# A nanobody against a Eubacteriales helix-turn-helix protein

The target was a helix-turn-helix protein from Eubacteriales.

Target sequence: MVVAMYEEQFSKRLTELRTQKGVSARDMSLSIGQNPGYIRAIESGTAFPTMANFFYICEYFNITPQEFFNFGEETSNGMNALVDQLKQFDAEQINALTAFIKTIVKK

Starting nanobody, numbered sequentially along the chain: QWQLVESGGGLVQAGGSLRLSCTASGFTVSDYTSGWYRQTAGNEREWVAFIIKLGAISYADSVKGRFTISRDNAKNTVYLQMNSLKPEDTAVYYCATDLYNDEQDIFYWGQGTPVTVSS

Modelled complex:
């Protein structure tokens, strides 16, 4: 089911972010004011956070909820760099670029 | 008694290659997430790559395409093959494993192996 897929992706994303930070599940649990087993339970799929605790988790990682939910899809360094440059464009510039891209993309 | 021992560091010319090894004792390395991290003086330790229990691999953007993490379960060892090395890769490299059981839950670190990339 689609819900089970999202639950699995949530647990996987949490493990990835924690592993990148290099902290134990126990230490993370304590850092966000929860019992020592809290994060391990979420990562194993036996529990899920409340929305309030989810926001504390995002704050702990210094990311937005949107960045948390960027599941599993790895964009290239070139794509990320391009996106960062495009954020500097105004709407007129984006429209012009989009129109150009449409002329070269084949269906 | 848990132990992680890194080896394979040293001095290498830019564009060169090194292979780091991390041998585990006291636990089976394939049962846990293991990874490589690096640190320069005065800075926070930064993540480089990890391999999870089931074999999925992730790399930091700065090393993708140049570094490869792998695991030899028979030797209980995790490797980091570093190719196309750059001076900015100069750091102390640490192996770490996300260890847990019914009694303990700790991110366990090796002692570190220094890598210097000269231009």
């Amino acid at each position: 089911m689609v819900v089970a897929m999202y639950e699995e992706q949530f647990s996987k994303r949490l493990t990835e972010l924690r592993t990148q930070k290099g902290v134990s599940a126990r230490d993370m649990s304590l850092s966000i004011g929860q019992n020592p087993g809290y994060i391990r339970a979420i990562e194993s799929g036996t529990a899920f956070p409340t929305m309030a605790n989810f926001f504390y988790i995002c704050e702990y990682f210094n990311i937005t909820p949107q960045e948390f939910f960027n599941f599993g899809e790895e964009t290239s360094n070139g794509m990320n760099a391009l996106v960062d440059q495009l954020k500097q464009f105004d709407a007129e510039q984006i429209n012009a670029l989009t129109a150009f891209i449409k002329t070269i993309v084949k269906k | 008694q848990w132990q992680l021992v890194e080896s394979g560091g040293g001095l290498v010319q830019a564009g060169g290659s090194l292979r780091l090894s991390c041998t585990a004792s006291g636990f089976t390395v394939s049962d846990y997430t293991s990874g490589w991290y690096r640190q320069t003086a005065g800075n926070e330790r930064e993540w480089v790559a990890f391999i999870i229990k089931l074999g999925a691999i992730s790399y930091a953007d700065s090393v993708k395409g140049r570094f490869t993490i792998s695991r030899d379960n028979a030797k209980n060892t995790v490797y980091l093959q570093m190719n196309s090395l750059k001076p900015e890769d100069t750091a102390v490299y640490y192996c770490a494993t996300d260890l847990y059981n019914d009694e303990q839950d700790i991110f366990y670190w090796g002692q570190g192996t220094p890598v210097t990339v000269s231009s």

Every structure and binding effect described here was computed, not measured.

## Ala56 to Val

Against the starting design, Ala56 to Val was predicted to win on binding. In the binder's CDR2 loop, alanine had made no lasting contact, whereas valine rested against target Lys12. The larger side chain probably benefited from the hydrocarbon stretch that precedes lysine's charged tip. This variant became the baseline.

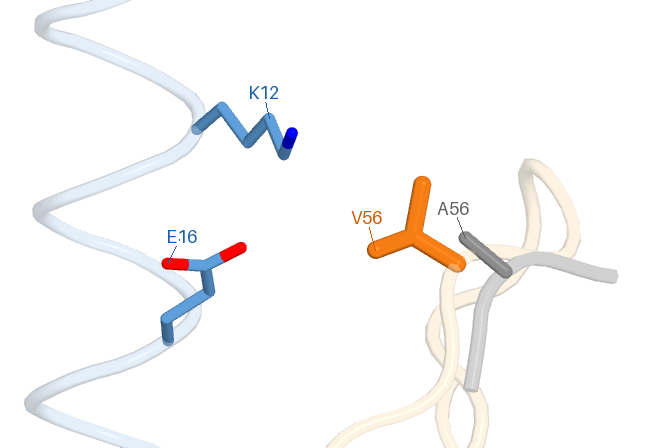
Ala56 to Val near target Lys12 and Glu16, with the old side chain gray, the new one orange and target residues blue. These views use one predicted model apiece and draw its polar contacts as dashes; only those that persist from model to model count as bonds in the text.

## Glu103 to Asp and Phe107 to Leu

When Glu103 to Asp and Phe107 to Leu were modeled together in CDR3, the complex was greatly destabilized. Glu103 had had no steady partner, but Phe107 had covered the target loop of Gly22, Val23 and Ser24. No reliable binding arrangement emerged. Loss of the ring was a plausible cause, although the pair did not isolate it.

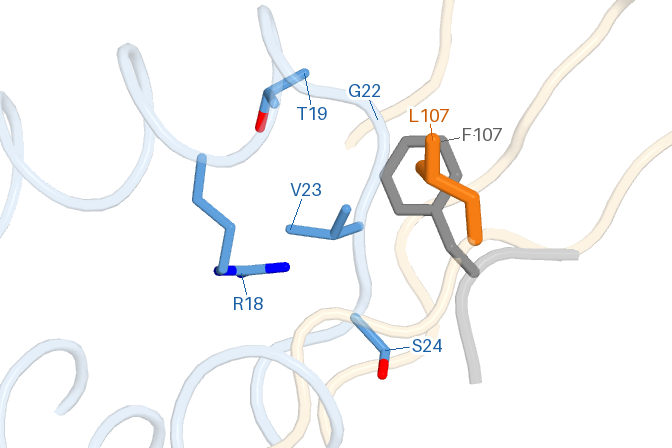
Phe107 to Leu, laid onto the earlier pose beside target Gly22, Val23 and Ser24.

## Tyr100 to Gly

For Tyr100 to Gly, the predicted binding verdict was strongly unfavorable. This CDR3 tyrosine had lain against target Arg40, and the variant could not be placed with confidence. Aromatic rings suit arginine's flat, charged group, so glycine may have both removed a useful surface and loosened the loop.

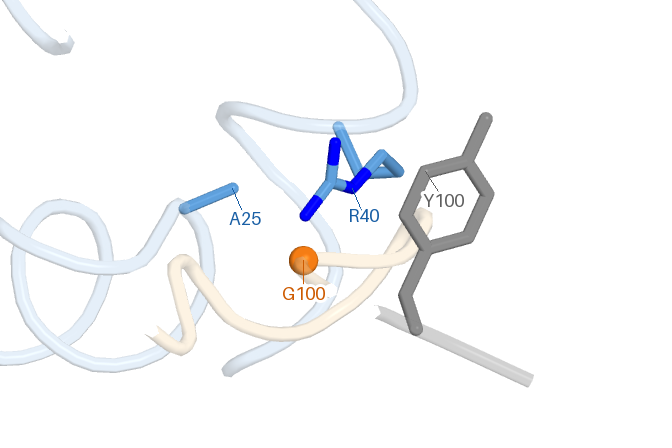
Tyr100 to Gly, superimposed on the earlier pose with target Ala25 and Arg40.

## Leu54 to Asp

The Leu54 to Asp variant was expected to bind more tightly than the baseline. Neither side chain at this CDR2 position touched the target consistently, so direct contacts did not explain the gain. Longer-range attraction between the new carboxylate and target Lys12 was one possibility. The baseline now carried Asp54 and Val56.

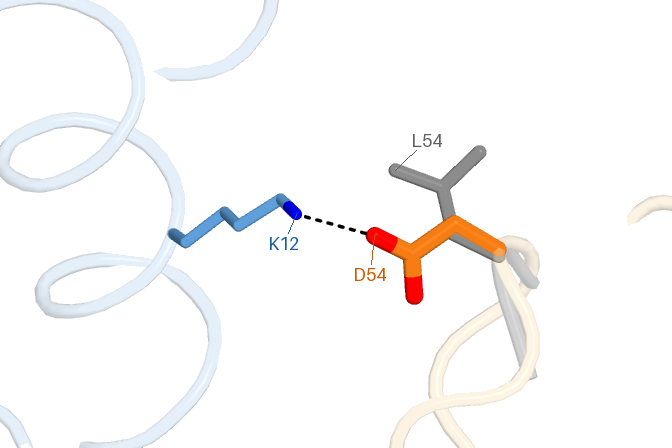
Leu54 to Asp, shown with target Lys12.

## Asp98 to Phe

Against the baseline, Asp98 to Phe was predicted to lose heavily on binding. Asp98, in CDR3, had formed salt bridges with target Arg18 and Arg40, despite lying near the like charge of target Glu43. A bulky, neutral ring could replace neither bridge, which probably explained why no dependable pose was found.

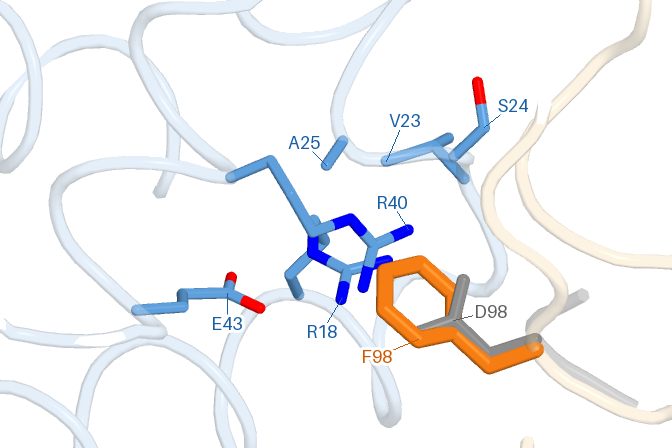
Asp98 to Phe, laid onto the earlier pose among target Arg18, Arg40 and Glu43.

## Ser58 to Thr and Phe107 to Ser

Modeling Ser58 to Thr with Phe107 to Ser left the complex much less stable. Ser58, in CDR2, had only grazed target Glu16, while Phe107 had spanned target Gly22 to Ser24. The variant's placement was uncertain. A small, polar serine seemed a poor substitute for the ring, but the threonine's share of the loss remained unknown.

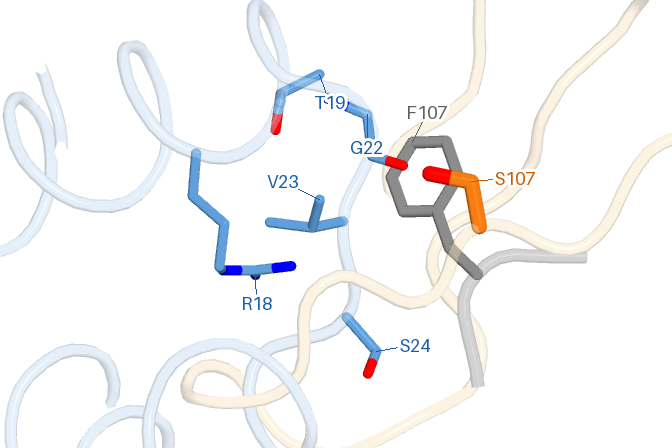
Phe107 to Ser, overlaid on the earlier pose at target Gly22, Val23 and Ser24.

## Tyr100 to Phe and Asp105 to Ser

For Tyr100 to Phe combined with Asp105 to Ser, the computed verdict on binding was very unfavorable. Both CDR3 residues had engaged target Arg40, Tyr100 by packing and Asp105 by a salt bridge, and Asp105 had also leaned on target Arg26. The variant kept the ring but lacked a hydroxyl and a negative charge. It had no convincing pose, and either loss could have contributed.

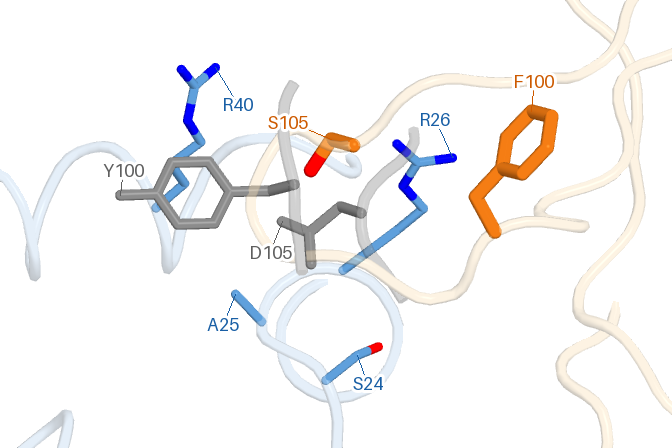
Tyr100 to Phe and Asp105 to Ser, with target Ser24, Ala25, Arg26 and Arg40.

## Asp54 to Leu and Asp98 to Ser

The variant pairing Asp54 to Leu with Asp98 to Ser was expected to bind far less tightly than the baseline. The first substitution undid an earlier gain at a position without steady contacts. The second removed the charge that had paired with target Arg18 and Arg40. Both probably cost something, though the model was too uncertain to assign new contacts.

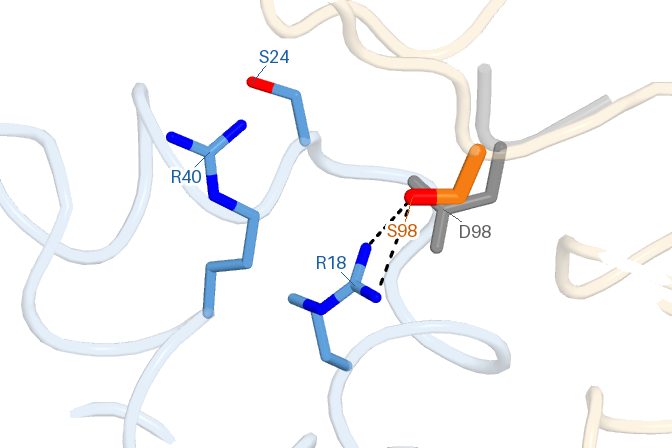
Asp98 to Ser, with target Arg18, Ser24 and Arg40.

## Phe107 to Leu

Compared with the baseline, Phe107 to Leu alone lost by a wide margin in predicted binding. The nanobody took a different pose, in which leucine met target Arg26 instead of Gly22, Val23 and Ser24. Hydrophobic character was apparently insufficient here. A flat ring may have fitted the exposed backbone around the glycine better than a branched side chain could.

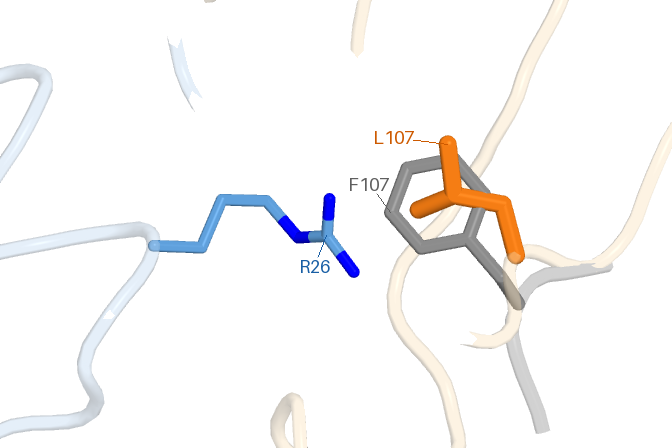
Phe107 to Leu near target Arg26, with the old binder laid onto the new pose.

## Asp98 to Pro

When Asp98 to Pro was modeled, the complex was severely destabilized, and no trustworthy pose remained. Proline offered no charge for the salt bridges to target Arg18 and Arg40, a deficit shared with phenylalanine and serine. Its constrained backbone may also have distorted the base of CDR3.

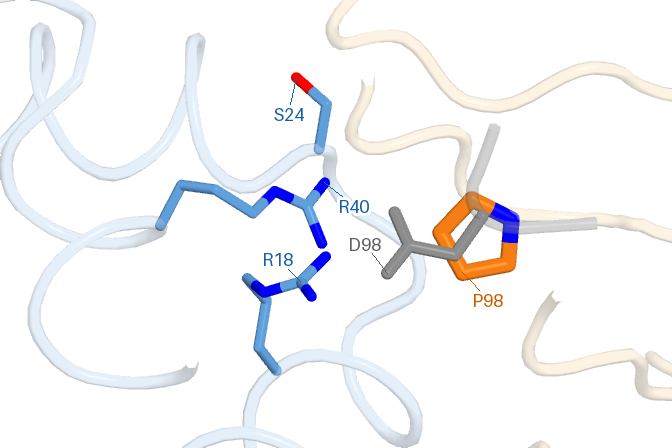
Asp98 to Pro, superimposed on the earlier pose with target Arg18, Ser24 and Arg40.

## Asp98 to Tyr and Phe107 to Arg

For Asp98 to Tyr together with Phe107 to Arg, the predicted effect on binding was highly unfavorable. The pair removed both the carboxylate bridging target Arg18 and Arg40 and the ring covering the target loop. It also brought positive charge toward an arginine-rich surface. The binding geometry was unresolved, and these possible causes could not be separated.

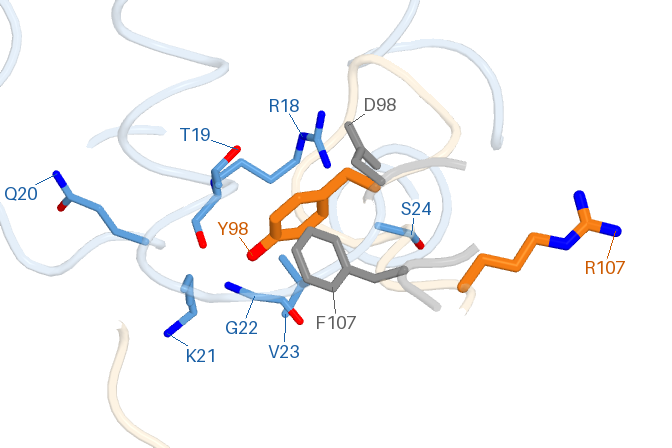
Asp98 to Tyr and Phe107 to Arg, laid onto the earlier pose along target Arg18 through Ser24.

## Ile52 to Ala and Ser58 to Gly

The variant with Ile52 to Ala and Ser58 to Gly was expected to bind less tightly than the baseline. Trimming these CDR2 side chains removed Ile52's packing against target Thr15 and Ser58's faint contact with Glu16. Binder Phe50 also lost touch with target Thr19 and Gln20.

Elsewhere, binder Asp98 gained contact with target Thr19, and binder Asp105 settled against target Ala25, hydrogen bonding to its backbone. These additions apparently did not make up for the thinner CDR2 surface.

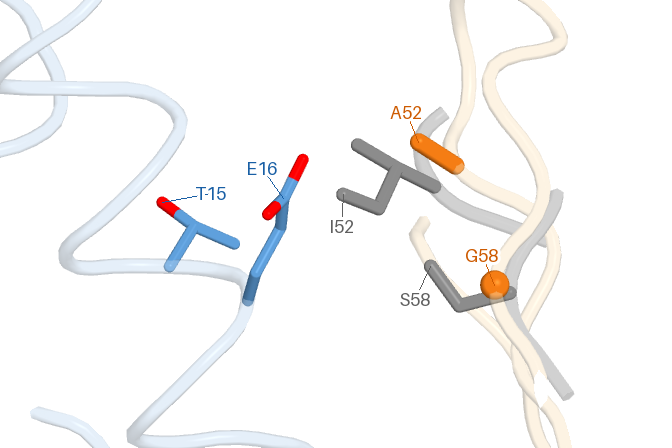
Ile52 to Ala and Ser58 to Gly, with target Thr15 and Glu16.

## Phe50 to Leu

Against the baseline, Phe50 to Leu roughly tied on predicted binding. Leucine preserved this CDR2 position's packing against target Thr19 and Gln20 but not Glu16, and binder Ile52 parted from target Thr15. In exchange, binder Asp98 reached target Thr19, while binder Asp105 gained packing and a backbone hydrogen bond at target Ala25. The gains and losses may have balanced. The baseline kept Phe50.

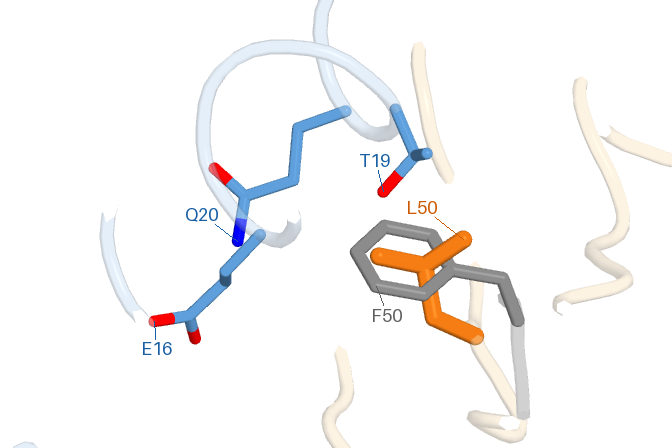
Phe50 to Leu, beside target Glu16, Thr19 and Gln20.

## Asp105 to Glu

With Asp105 to Glu, the modeled complex was greatly destabilized. Yet glutamate kept the salt bridge to target Arg40 and the packing against Arg26, and added a hydrogen bond to the Arg26 backbone. The contacts therefore did not account for the loss. Accommodating the longer, more flexible side chain may have carried a cost.

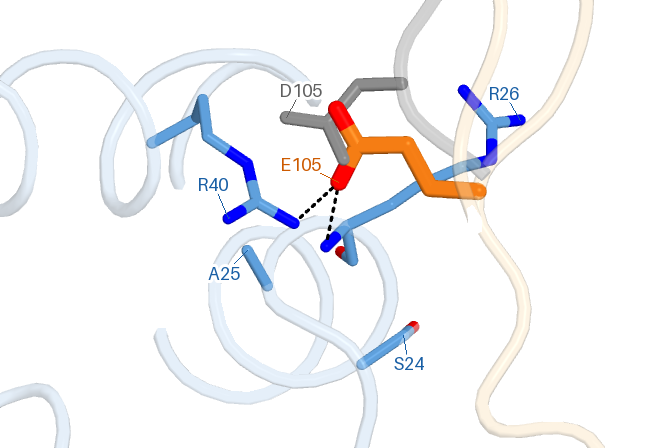
Asp105 to Glu, with target Ser24, Ala25, Arg26 and Arg40.

## Phe107 to Trp

For Phe107 to Trp, the computed binding verdict was strongly unfavorable. The pose shifted, and tryptophan lay against target Arg26 and Pro36 instead of the Gly22 to Ser24 loop. Binder Phe50 lost contact with target Glu16, although binder Asp98 was no longer close to the like charge of target Glu43. Together with the leucine result, this suggested that the site depended on phenylalanine's particular size and shape.

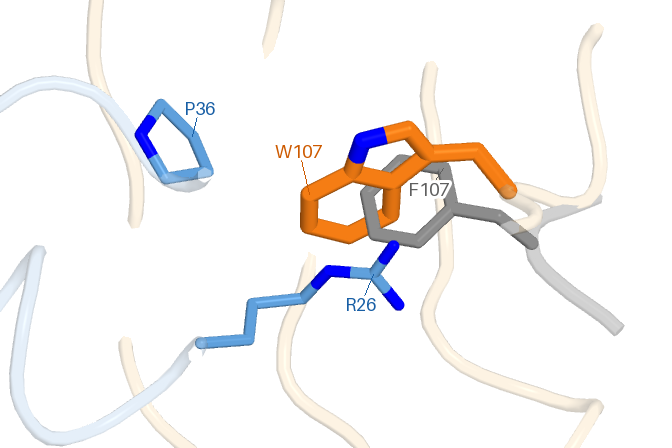
Phe107 to Trp near target Arg26 and Pro36, with the old binder laid onto the new pose.

## Asp105 to Ala

The Asp105 to Ala variant was expected to bind much more weakly than the baseline. Alanine gave up the salt bridge to target Arg40 and merely brushed Ser24 and Arg26. Binder Asp98 lost its own bridge to Arg40, suggesting that the two aspartates had held that arginine in place together. Binder Ile52 also left target Thr15, and a new hydrogen bond from binder Lys64 to target Asn77 did not appear to compensate.

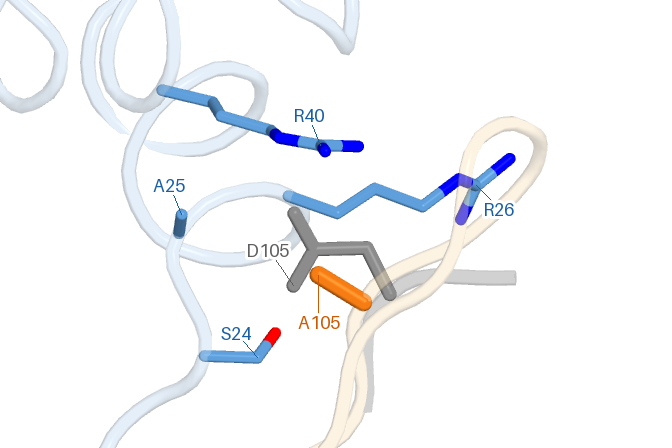
Asp105 to Ala, beside target Ser24, Ala25, Arg26 and Arg40.

## Ser58 to Trp and Asp105 to Phe

Against the baseline, Ser58 to Trp with Asp105 to Phe was predicted to lose badly on binding. Large rings replaced a serine that had skimmed target Glu16 and an aspartate that had engaged target Arg26 and Arg40. No credible pose resulted. The missing salt bridge, crowding at either site, or both could have been responsible.

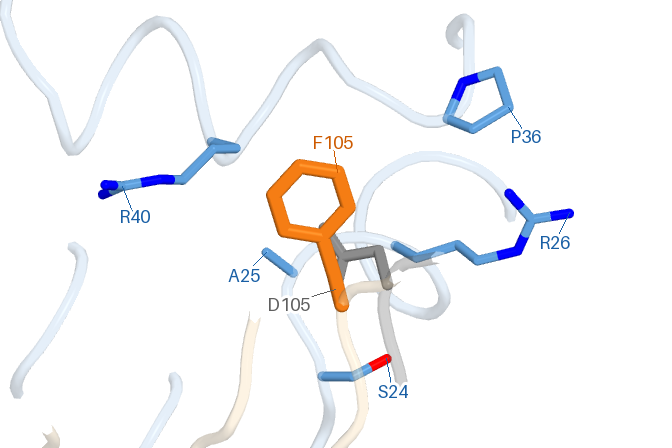
Asp105 to Phe, with target Arg26, Pro36 and Arg40.

## Ile52 to Leu and Val56 to Ser

When Ile52 to Leu and Val56 to Ser were modeled together, the complex was stabilized. Ile52 had rested on target Thr15, whereas leucine lay against Lys12. Val56 had no longer held its earlier contact in the baseline containing Asp54, and serine now made a hydrogen bond to target Lys12.

A nonpolar partner for the lysine's stem and a polar one for its tip offered a plausible explanation, though neither substitution was tested alone. Both were carried forward.

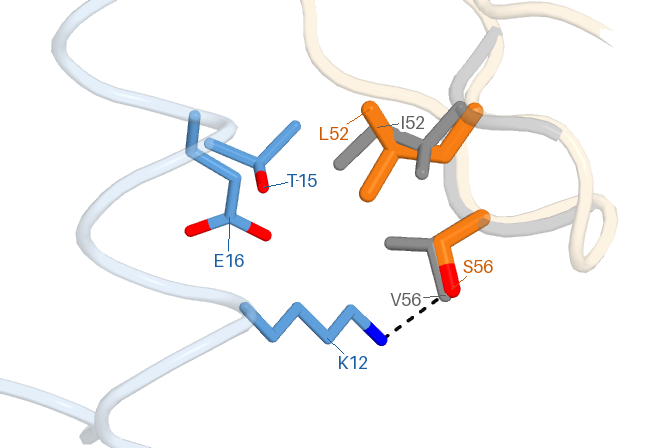
Ile52 to Leu and Val56 to Ser, with target Lys12, Thr15 and Glu16.

## The final design

Best sequence overall: QWQLVESGGGLVQAGGSLRLSCTASGFTVSDYTSGWYRQTAGNEREWVAFILKDGSISYADSVKGRFTISRDNAKNTVYLQMNSLKPEDTAVYYCATDLYNDEQDIFYWGQGTPVTVSS

This design differed from the start by Ile52 to Leu, Leu54 to Asp and Ala56 to Ser, and its predicted binding was far better. In its confidently modeled interface, all three new side chains met target Lys12, with Asp54 now forming a salt bridge.

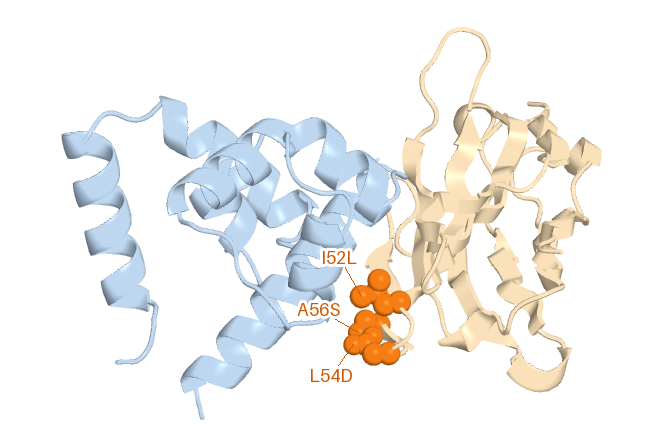
The whole final complex, with the target pale blue, the binder pale orange and the side chains that differ from the start as orange spheres.

## What the target wanted from a binder

In CDR3, the predictions favored aspartate at position 98 to pair with target Arg18 and Arg40, another aspartate at 105 to share Arg40, and tyrosine at 100 to lie against that same arginine. At 107 they favored phenylalanine over the target loop from Gly22 to Ser24.

In CDR2, they favored surrounding target Lys12 with an aliphatic side chain at 52, an acid at 54 and a small hydrogen-bonding group at 56. Position 50 accepted either phenylalanine or leucine against target Thr19 and Gln20. Other binder contacts were never varied: Thr33 rested on target Thr19, Tyr37 hydrogen bonded to that residue's backbone, and Trp47 and Trp109 lay against target Gln20 and Gly22, respectively.

The predictions argued against removing either of those CDR3 charges, reducing Tyr100 to glycine, or trimming positions 52 and 58 together. Even conservative substitutions, such as glutamate at 105 and leucine or tryptophan at 107, carried large predicted penalties, suggesting that this part of the target required a close match in shape as well as chemistry.